# Side-chain preferences of a nanobody designed against cyanophage Pam3 gp18

The target was the cyanophage baseplate Pam3 plug gp18 domain-containing protein, from Caudoviricetes.

Target sequence: MQAINLNPVPNQSIAFNVDGAYWQVHLFQSLAFVCADVTRNGVALVTGVRCFVGQPLIPYSYLSEPNFGNFVFDNEVDWRNFGTSCNLFYLEKKETEQFELLRLNGGASTV

Starting nanobody, numbered sequentially along the chain: QVQLVESGGGLVQPGRSLRLSCAASGYTFDDAIRAWYRQAPGKQRELVASIFSSVSPYYADSVKGRFTISRDNGKNTVYLQMNSLKPEDTAVYYCNVFAAGYWGQGTQVTVSS

Structure prediction before any mutation:
């Protein structure tokens, strides 16, 4: 797993290389929620998804060949706390699968 | 009922070592990402380390090379080995299940001469 450096601001676009790919993530406050746009190697995977703690940003069920991981916030999503108590992590494919398995079985809080 | 209990904190001199433990009950966390956070007085809680498997744990830059996170699935326990302790490591240390909202009550670590 790898931490993604975020600034405590209500709107930011970041680009980085992780897991052999070039990623672009746009995080923005929209009313009561932080929303995300995620692009991998120039291909938009999700647009305007609402960000919640423990919920991966990319919905794998809509992808034909997800050979990559996903992004998860570690705490309650609040742009004021980015980089301190609210951190974005990239989970590799295997890590994402095991994280989702735990979440579906109700072993951890879903929010 | 999921419960997490931290232990192993104390008062130590700079340069010494401590090993923190986080015992879990009420659920088996073999596949969970386990994490340690710390909160110094007057500061926000910060992530220190997290572990999913024995491969590629995450460490905050401030502790990298000095702290080691590990797990014992047989005991449902996660450890934080803290070497070369500094006064700036003084905080209450909390364990949790990553992104799941299960927190322990914390263990105090004080590093002072």
């Amino acid at each position: 797993m790898q931490a993604i450096n975020l600034n405590p601001v209500p709107n930011q676009s970041i680009a980085f290389n992780v897991d052999g790919a070039y990623w672009q993530v746009h995080l923005f406050q929209s009313l009561a929620f932080v929303c995300a746009d995620v692009t991998r190697n120039g291909v938009a995977l999700v647009t305007g998804v609402r960000c919640f703690v423990g919920q991966p940003l990319i919905p794998y069920s809509y992808l034909s060949e997800p050979n990559f991981g996903n992004f998860v916030f570690d705490n309650e999503v609040d742009w004021r706390n980015f980089g301190t108590s609210c951190n974005l992590f990239y989970l590799e494919k295997k890590e994402t699968e095991q994280f989702e398995l735990l979440r579906l079985n109700g072993g951890a809080s879903t929010v | 009922q999921v419960q997490l209990v931290e232990s192993g904190g104390g008062l130590v001199q700079p340069g010494r070592s401590l090993r923190l433990s986080c015992a879990a009950s009420g659920y088996t966390f073999d596949d969970a990402i386990r994490a340690w956070y710390r909160q110094a007085p007057g500061k926000q809680r910060e992530l220190v380390a997290s572990i999913f498997s024995s491969v590629s744990p995450y460490y905050a830059d401030s502790v990298k090379g000095r702290f080691t996170i590990s797990r014992d699935n047989g005991k449902n326990t996660v450890y934080l080995q803290m070497n070369s302790l500094k006064p700036e490591d003084t905080a209450v240390y909390y364990c949790n299940v990553f992104a799941a909202g299960y927190w322990g009550q914390g263990t105090q670590v004080t590093v002072s001469s």

All structures, and all judgments of whether a swap strengthened, weakened or preserved binding, were computed rather than measured.

## The CDR3 loop and its CDR1 neighbors

Relative to the starting design, which served as the first template, Gly101Ala was predicted to bind worse. The binder's Gly101, in CDR3, had made no lasting contact with the target, and the variant could not be placed reliably, so contacts offered no explanation. Glycine allows backbone angles that other residues disfavor, and the loop may have needed that freedom.

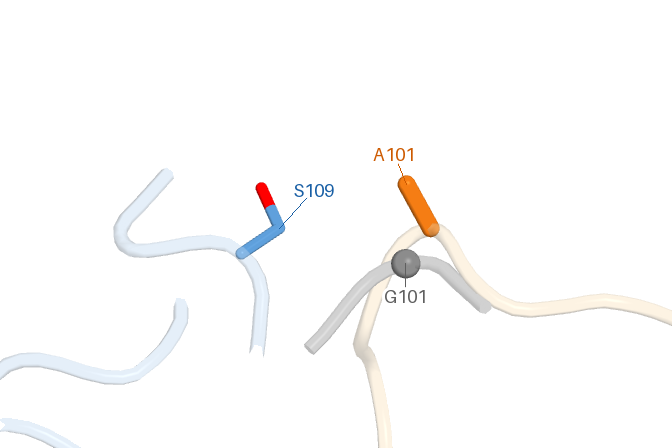
Gly101Ala, laid onto the template's pose near target Ser109, with the old side chain in gray, the new one in orange and target residues in blue. In every panel, a dashed line is a polar contact in that particular model; the text follows the consensus of the predictions, so the two can differ.

In the second round, Ile33Phe left the binder less able to bind in the prediction. Its Ile33, in CDR1, had rested against target Met1 and Leu91, and with phenylalanine no dependable arrangement of the complex emerged. Both side chains are hydrophobic, which suggested a problem of size or shape.

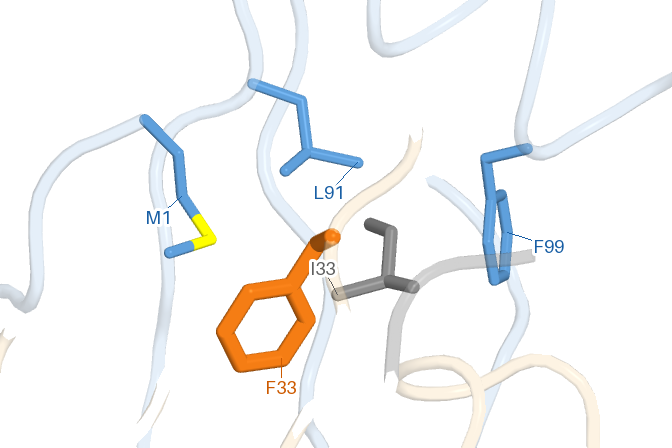
Ile33Phe beside target Met1, Leu91 and Phe99.

Ala100Phe was evaluated next, and its predicted effect on binding was favorable. The small CDR3 alanine had only grazed target Ser109, whereas phenylalanine lay against Leu102 and Arg103 on a target helix. Leucine and the aliphatic stem of arginine both offer nonpolar surface, which a longer side chain could plausibly cover.

The binder also shifted on the target. Its framework Tyr37 gained a hydrogen bond to target Asn75, and its Leu47 gained both a backbone-to-backbone hydrogen bond with target Thr84 and contact with target Asn87. Meanwhile the binder's Tyr27, Asp31 and Phe98 drew away from target Leu102, Gln98 and Met1, respectively. The gain may therefore have reflected the whole rearrangement, and this variant became the template.

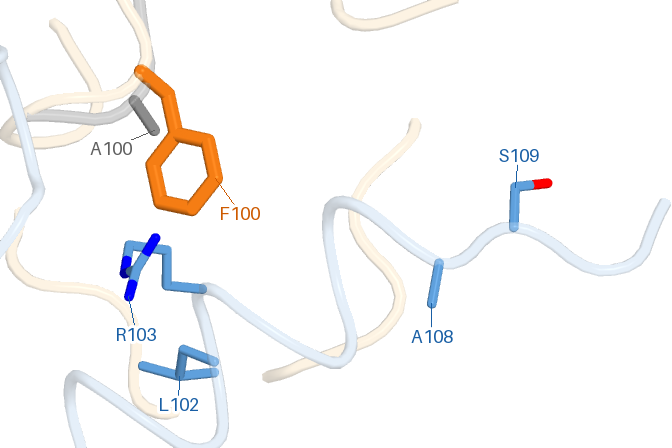
Ala100Phe beside target Leu102, Arg103, Ala108 and Ser109.

With Ala32Val/Phe98Arg on the binder, predicted binding fell far below that of the template. The binder's Phe98, in CDR3, had been seated among target Val72, Phe73, Asp74, Phe89 and Phe99, while its Ala32, in CDR1, had just brushed target Leu102. The variant had no credible docked position. Burying a charge in so hydrophobic a site was probably costly, even with Asp74 nearby, but the larger valine could also have contributed.

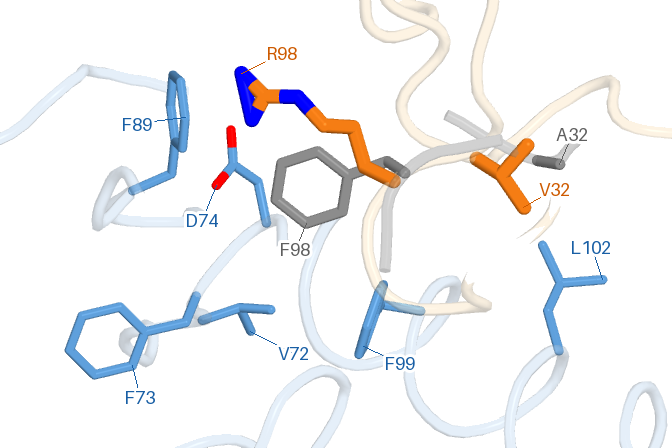
Ala32Val/Phe98Arg with target Val72, Phe73, Asp74, Phe89, Phe99 and Leu102.

## The loops facing target Glu95, Gln98 and Phe99

The fifth round introduced Phe29Gln/Phe52Tyr, and predicted affinity worsened greatly. The binder's Phe52, in CDR2, had leaned on Glu95 and Gln98 of the target helix, while its Phe29 had no persistent partner on the target. The modelled complex was too uncertain to reveal new contacts. A phenylalanine early in CDR1 often supports the loop from within, so glutamine may have disturbed its shape, although the two swaps could not be separated.

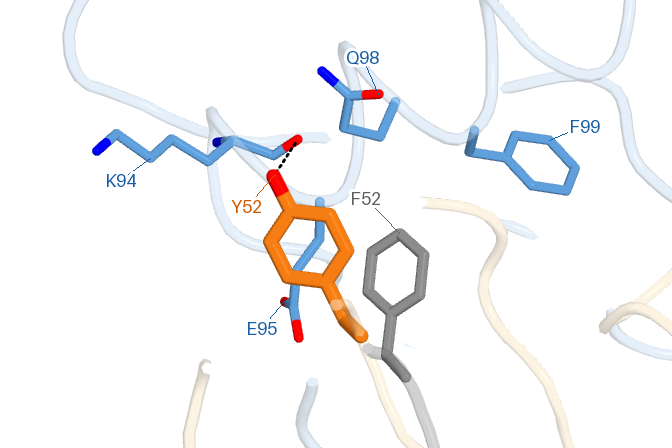
The Phe52Tyr swap of this pair, beside target Lys94, Glu95, Gln98 and Phe99.

Compared with the template, Phe52Tyr/Phe98Pro was expected to bind far worse. The binder's Phe52 had met target Glu95 and Gln98, and its Phe98 the patch around target Val72, Phe89 and Phe99, but the variant could not be positioned with confidence. Proline would both remove the aromatic ring and constrain the CDR3 backbone. That made it a plausible cause, though the tyrosine could not be excluded.

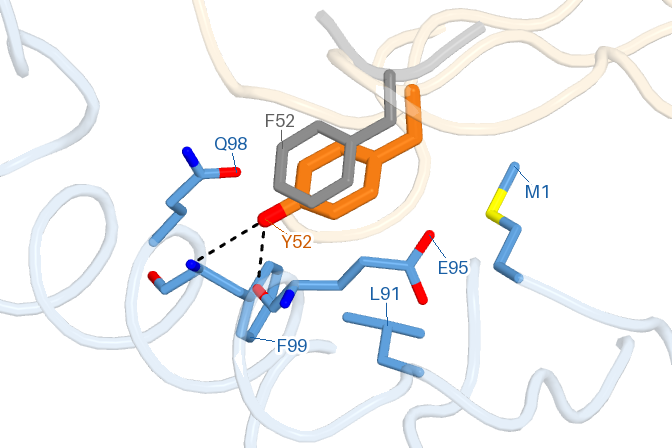
The Phe52Tyr swap of this pair, with target Met1, Leu91, Glu95, Gln98 and Phe99.

Ile33Phe was then made on the template carrying Phe100, and the binder was predicted to engage the target less readily. This time the complex could be interpreted. The ring kept isoleucine's contact with target Met1, gave up Leu91, and reached Glu95 and Phe99 instead. Elsewhere the binder's Tyr27 and Ala99 gained contact with target Leu102 and Asp74, respectively, and its Leu47 lost target Asn87. Added contacts thus did not ensure a better design, and the result on both templates suggested that isoleucine fitted the space beside Leu91 better.

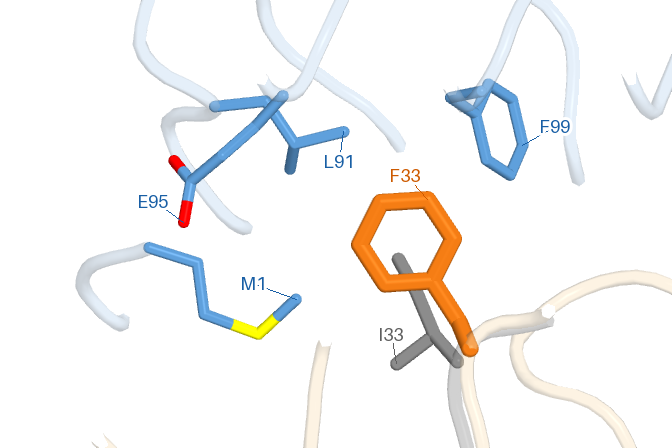
Ile33Phe with target Met1, Leu91, Glu95 and Phe99.

For Ala99Val, the computed verdict on binding was unfavorable. The binder's Ala99, in CDR3, had touched target Phe99 and formed a backbone-to-backbone hydrogen bond with target Asp74. Valine retained the packing but lost the hydrogen bond. Its branched side chain may have kept the two backbones from approaching closely enough.

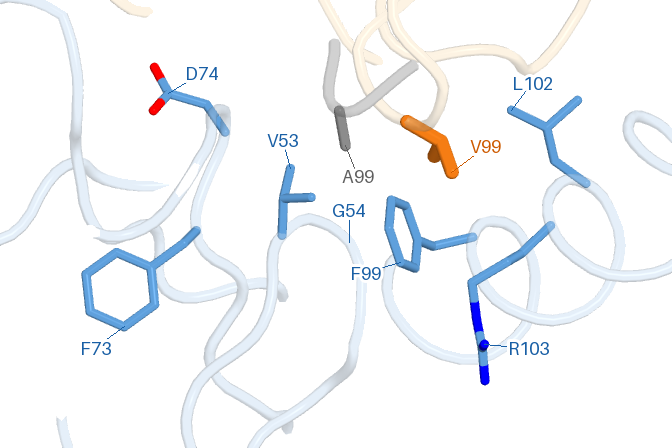
Ala99Val among target Val53, Gly54, Phe73, Asp74, Phe99, Leu102 and Arg103.

Under Phe52Tyr/Asn96Ser, predicted binding went down against the template. The binder's Tyr52 still lay on target Glu95 and Gln98 and added a hydrogen bond to Gln98. At the base of CDR3, its Asn96 had been in marginal contact with target Asn75, and serine made no consistent contact. The binder's Ala99 and Phe100 gained packing against target Asp74 and Phe99, respectively. These mostly added contacts did not explain the decline, and since tyrosine was never tried alone, its own effect remained unresolved.

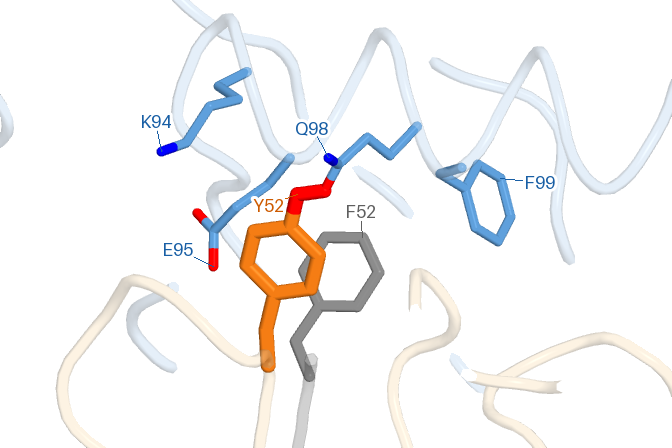
The Phe52Tyr swap of this pair, next to target Lys94, Glu95, Gln98 and Phe99.

The tenth round brought Phe52Thr/Val55Gly, and predicted affinity improved. Where the binder's Phe52 had met target Glu95 and Gln98, the smaller threonine touched target Met1. Position 55, also in CDR2, made no sustained contact as either valine or glycine. The binder's Tyr27, Phe98 and Ala99 gained packing against target Leu102, Met1 and Asp74, respectively. Removing the ring may have let the binder settle more closely, or glycine may have eased the CDR2 turn, and neither could be credited alone. Both swaps joined Phe100 in the new template.

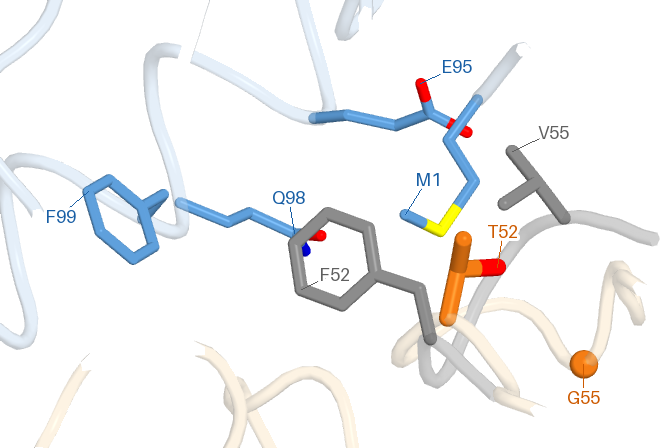
Phe52Thr/Val55Gly with target Met1, Glu95, Gln98 and Phe99.

## The surface around target Leu102 and Ala108

Relative to this template, Ala32Leu was predicted to bind far worse. The binder's Ala32 had only skimmed target Leu102, and with leucine no trustworthy complex was obtained. A faint contact evidently did not imply spare room. The larger side chain may have crowded the target helix or the binder's own loops, a reading also consistent with the earlier pair containing Ala32Val.

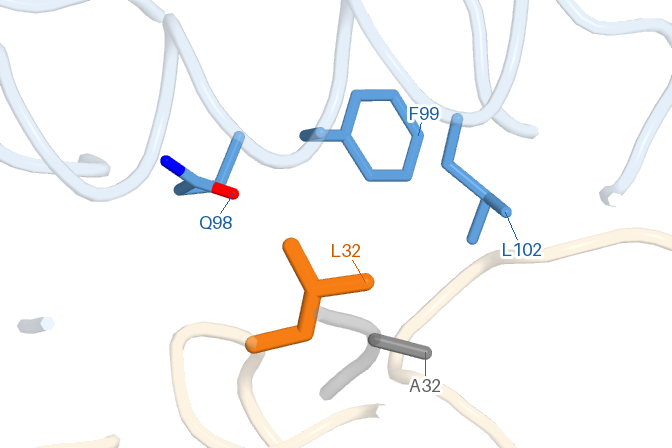
Ala32Leu near target Gln98, Phe99 and Leu102.

Carrying Ile33Leu/Tyr102Phe, the binder was expected to bind much less readily. Its Ile33 had contacted target Met1 and Leu91, and its Tyr102, in CDR3, had hydrogen-bonded to the backbone of target Ala108. The variant's placement was unreliable. Both swaps look conservative, yet leucine branches at a different carbon from isoleucine, and phenylalanine lacks the hydroxyl that may have made that bond. Either difference could have mattered.

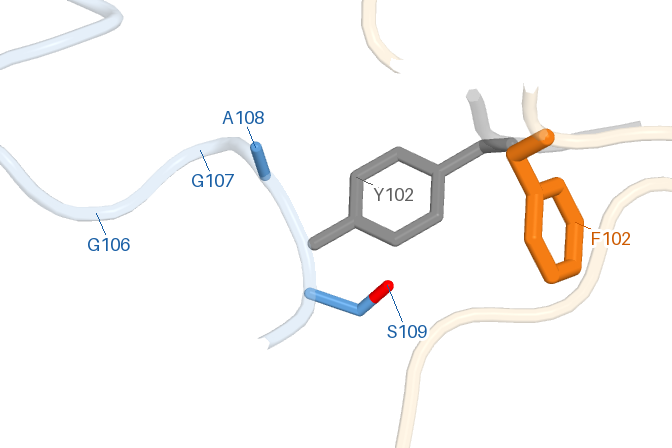
The Tyr102Phe swap of this pair, laid onto the template's pose beside target Gly106, Gly107, Ala108 and Ser109.

## CDR2 and CDR3 side chains

Ser54Asp was assessed in the following round, and the prediction for binding was unfavorable. Neither serine nor aspartate at this CDR2 position held a contact with the target, and the only change noted was that the binder's Asp31 gained contact with target Gln98. The contacts did not account for the result, although an effect of the added charge or on loop shape was conceivable.

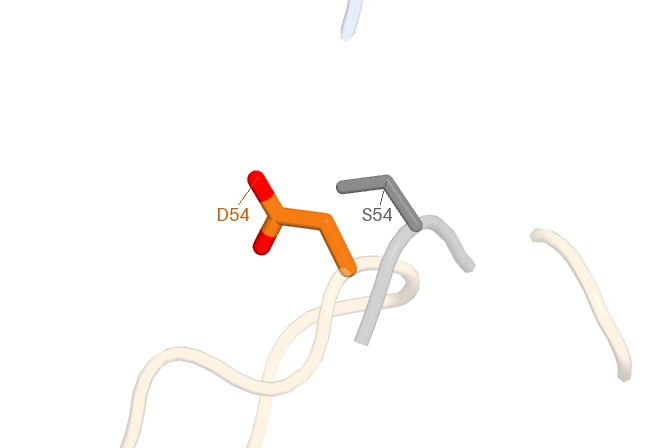
Ser54Asp, with no target residue close enough to be drawn.

With Phe98Ser on the binder, predicted binding dropped steeply. In this template its Phe98 had been nestled against target Met1, Val72, Asp74 and Phe89, and the serine variant yielded no convincing complex. A small polar side chain would leave that largely nonpolar site unfilled. This swap isolated position 98 and, in agreement with the arginine and proline variants, pointed to the ring as a central anchor.

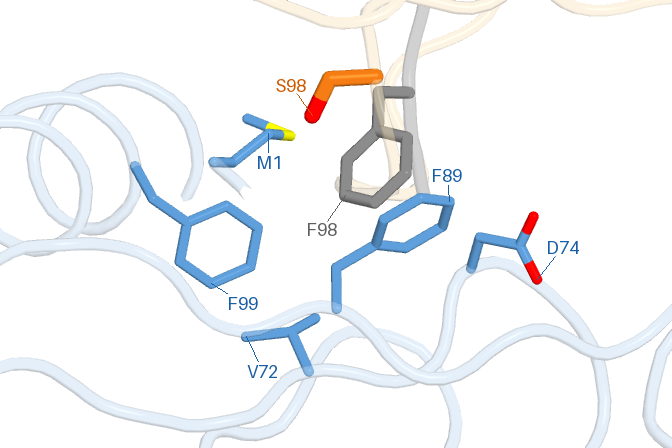
Phe98Ser with target Met1, Val72, Asp74, Phe89 and Phe99.

The next round introduced Phe100Met, and computed affinity improved. The binder's Phe100 had by then been lying against target Phe99, Leu102, Arg103 and Gly107. Methionine kept the helix contacts and gave up Gly107, while the binder's Asp31 gained contact with target Gln98. Since both residues were favored in turn over alanine, the site appeared to reward a sizable nonpolar side chain, with flexible methionine perhaps following the helix surface more closely. This variant became the template.

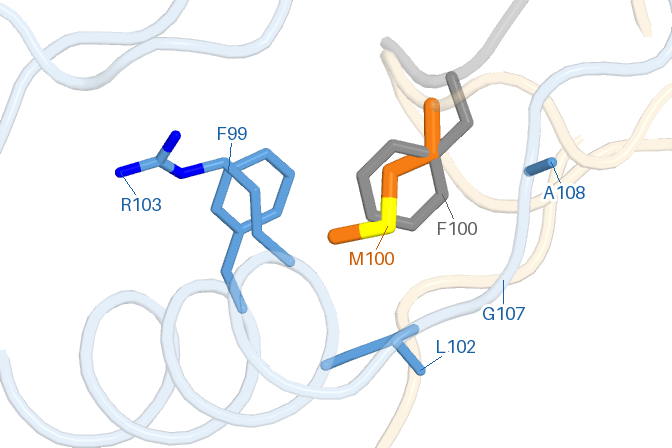
Phe100Met beside target Phe99, Leu102, Arg103, Gly107 and Ala108.

Against that template, Asp31Asn/Tyr58Trp was predicted to bind worse. The binder's Asp31, in CDR1, had rested on target Gln98, which asparagine scarcely reached. At position 58 in CDR2, tryptophan met target Ala3 and Phe89 just as tyrosine had. The hydrogen bond from the binder's Tyr102 moved from the backbone of target Gly107 to that of Gly106. The looser Gln98 contact or the added bulk might have been responsible, and neither swap was retained.

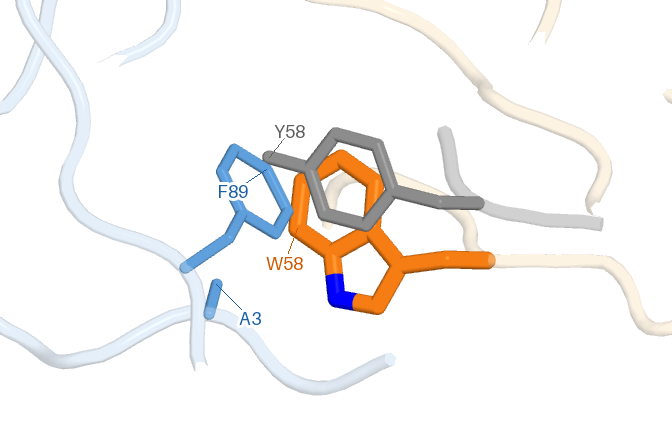
The Tyr58Trp swap of this pair, beside target Ala3 and Phe89.

## The interface as a whole

The best design differed from the start by Phe52Thr/Val55Gly/Ala100Met. It was predicted to bind far better than the starting nanobody, and its modelled interface was of moderate confidence.

Final sequence: QVQLVESGGGLVQPGRSLRLSCAASGYTFDDAIRAWYRQAPGKQRELVASITSSGSPYYADSVKGRFTISRDNGKNTVYLQMNSLKPEDTAVYYCNVFAMGYWGQGTQVTVSS

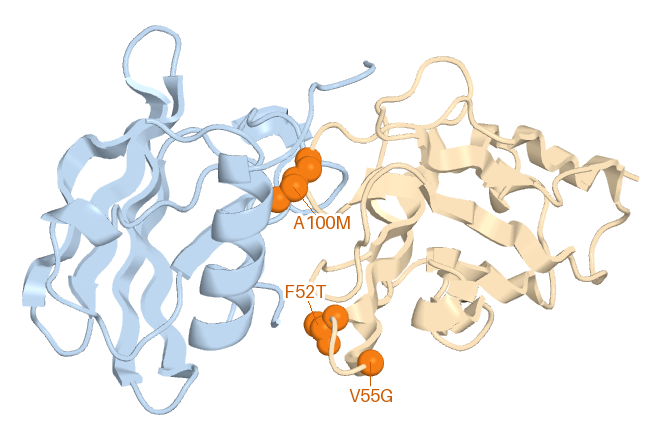
The whole final complex, with the target in pale blue, the binder in pale orange and the side chains that differ from the start as orange spheres.

The predictions favored an interface built on nonpolar packing by CDR3. The binder needed its aromatic Phe98, which in the final model sat among target Met1, Val72, Asp74, Phe89, Leu91 and Phe99. Beside it, the preferred residues were a small alanine at 99, close to target Asp74, a long, flexible hydrophobic side chain at 100, along target Phe99, Leu102 and Arg103, and glycine at 101.

Around this core, the predictions favored the binder's Ile33 against target Met1 and Leu91, a small residue at 32, and Thr52 together with Gly55. Supporting contacts, not tested in isolation, came from the binder's Tyr27 and Phe29 on target Leu102, its Asp31 and Ser53 at target Gln98, and its Leu47 and Tyr58 on target Phe89. The binder's Gln44 and Tyr102 added hydrogen bonds to target Asn81 and the Gly107 backbone, respectively.

On the binder, the predictions argued against losing the ring at 98, enlarging positions 32, 33, 99 or 101, and placing aspartate at 54. Added bulk was favored only at position 100, where a longer side chain could reach the nonpolar surface of the target helix.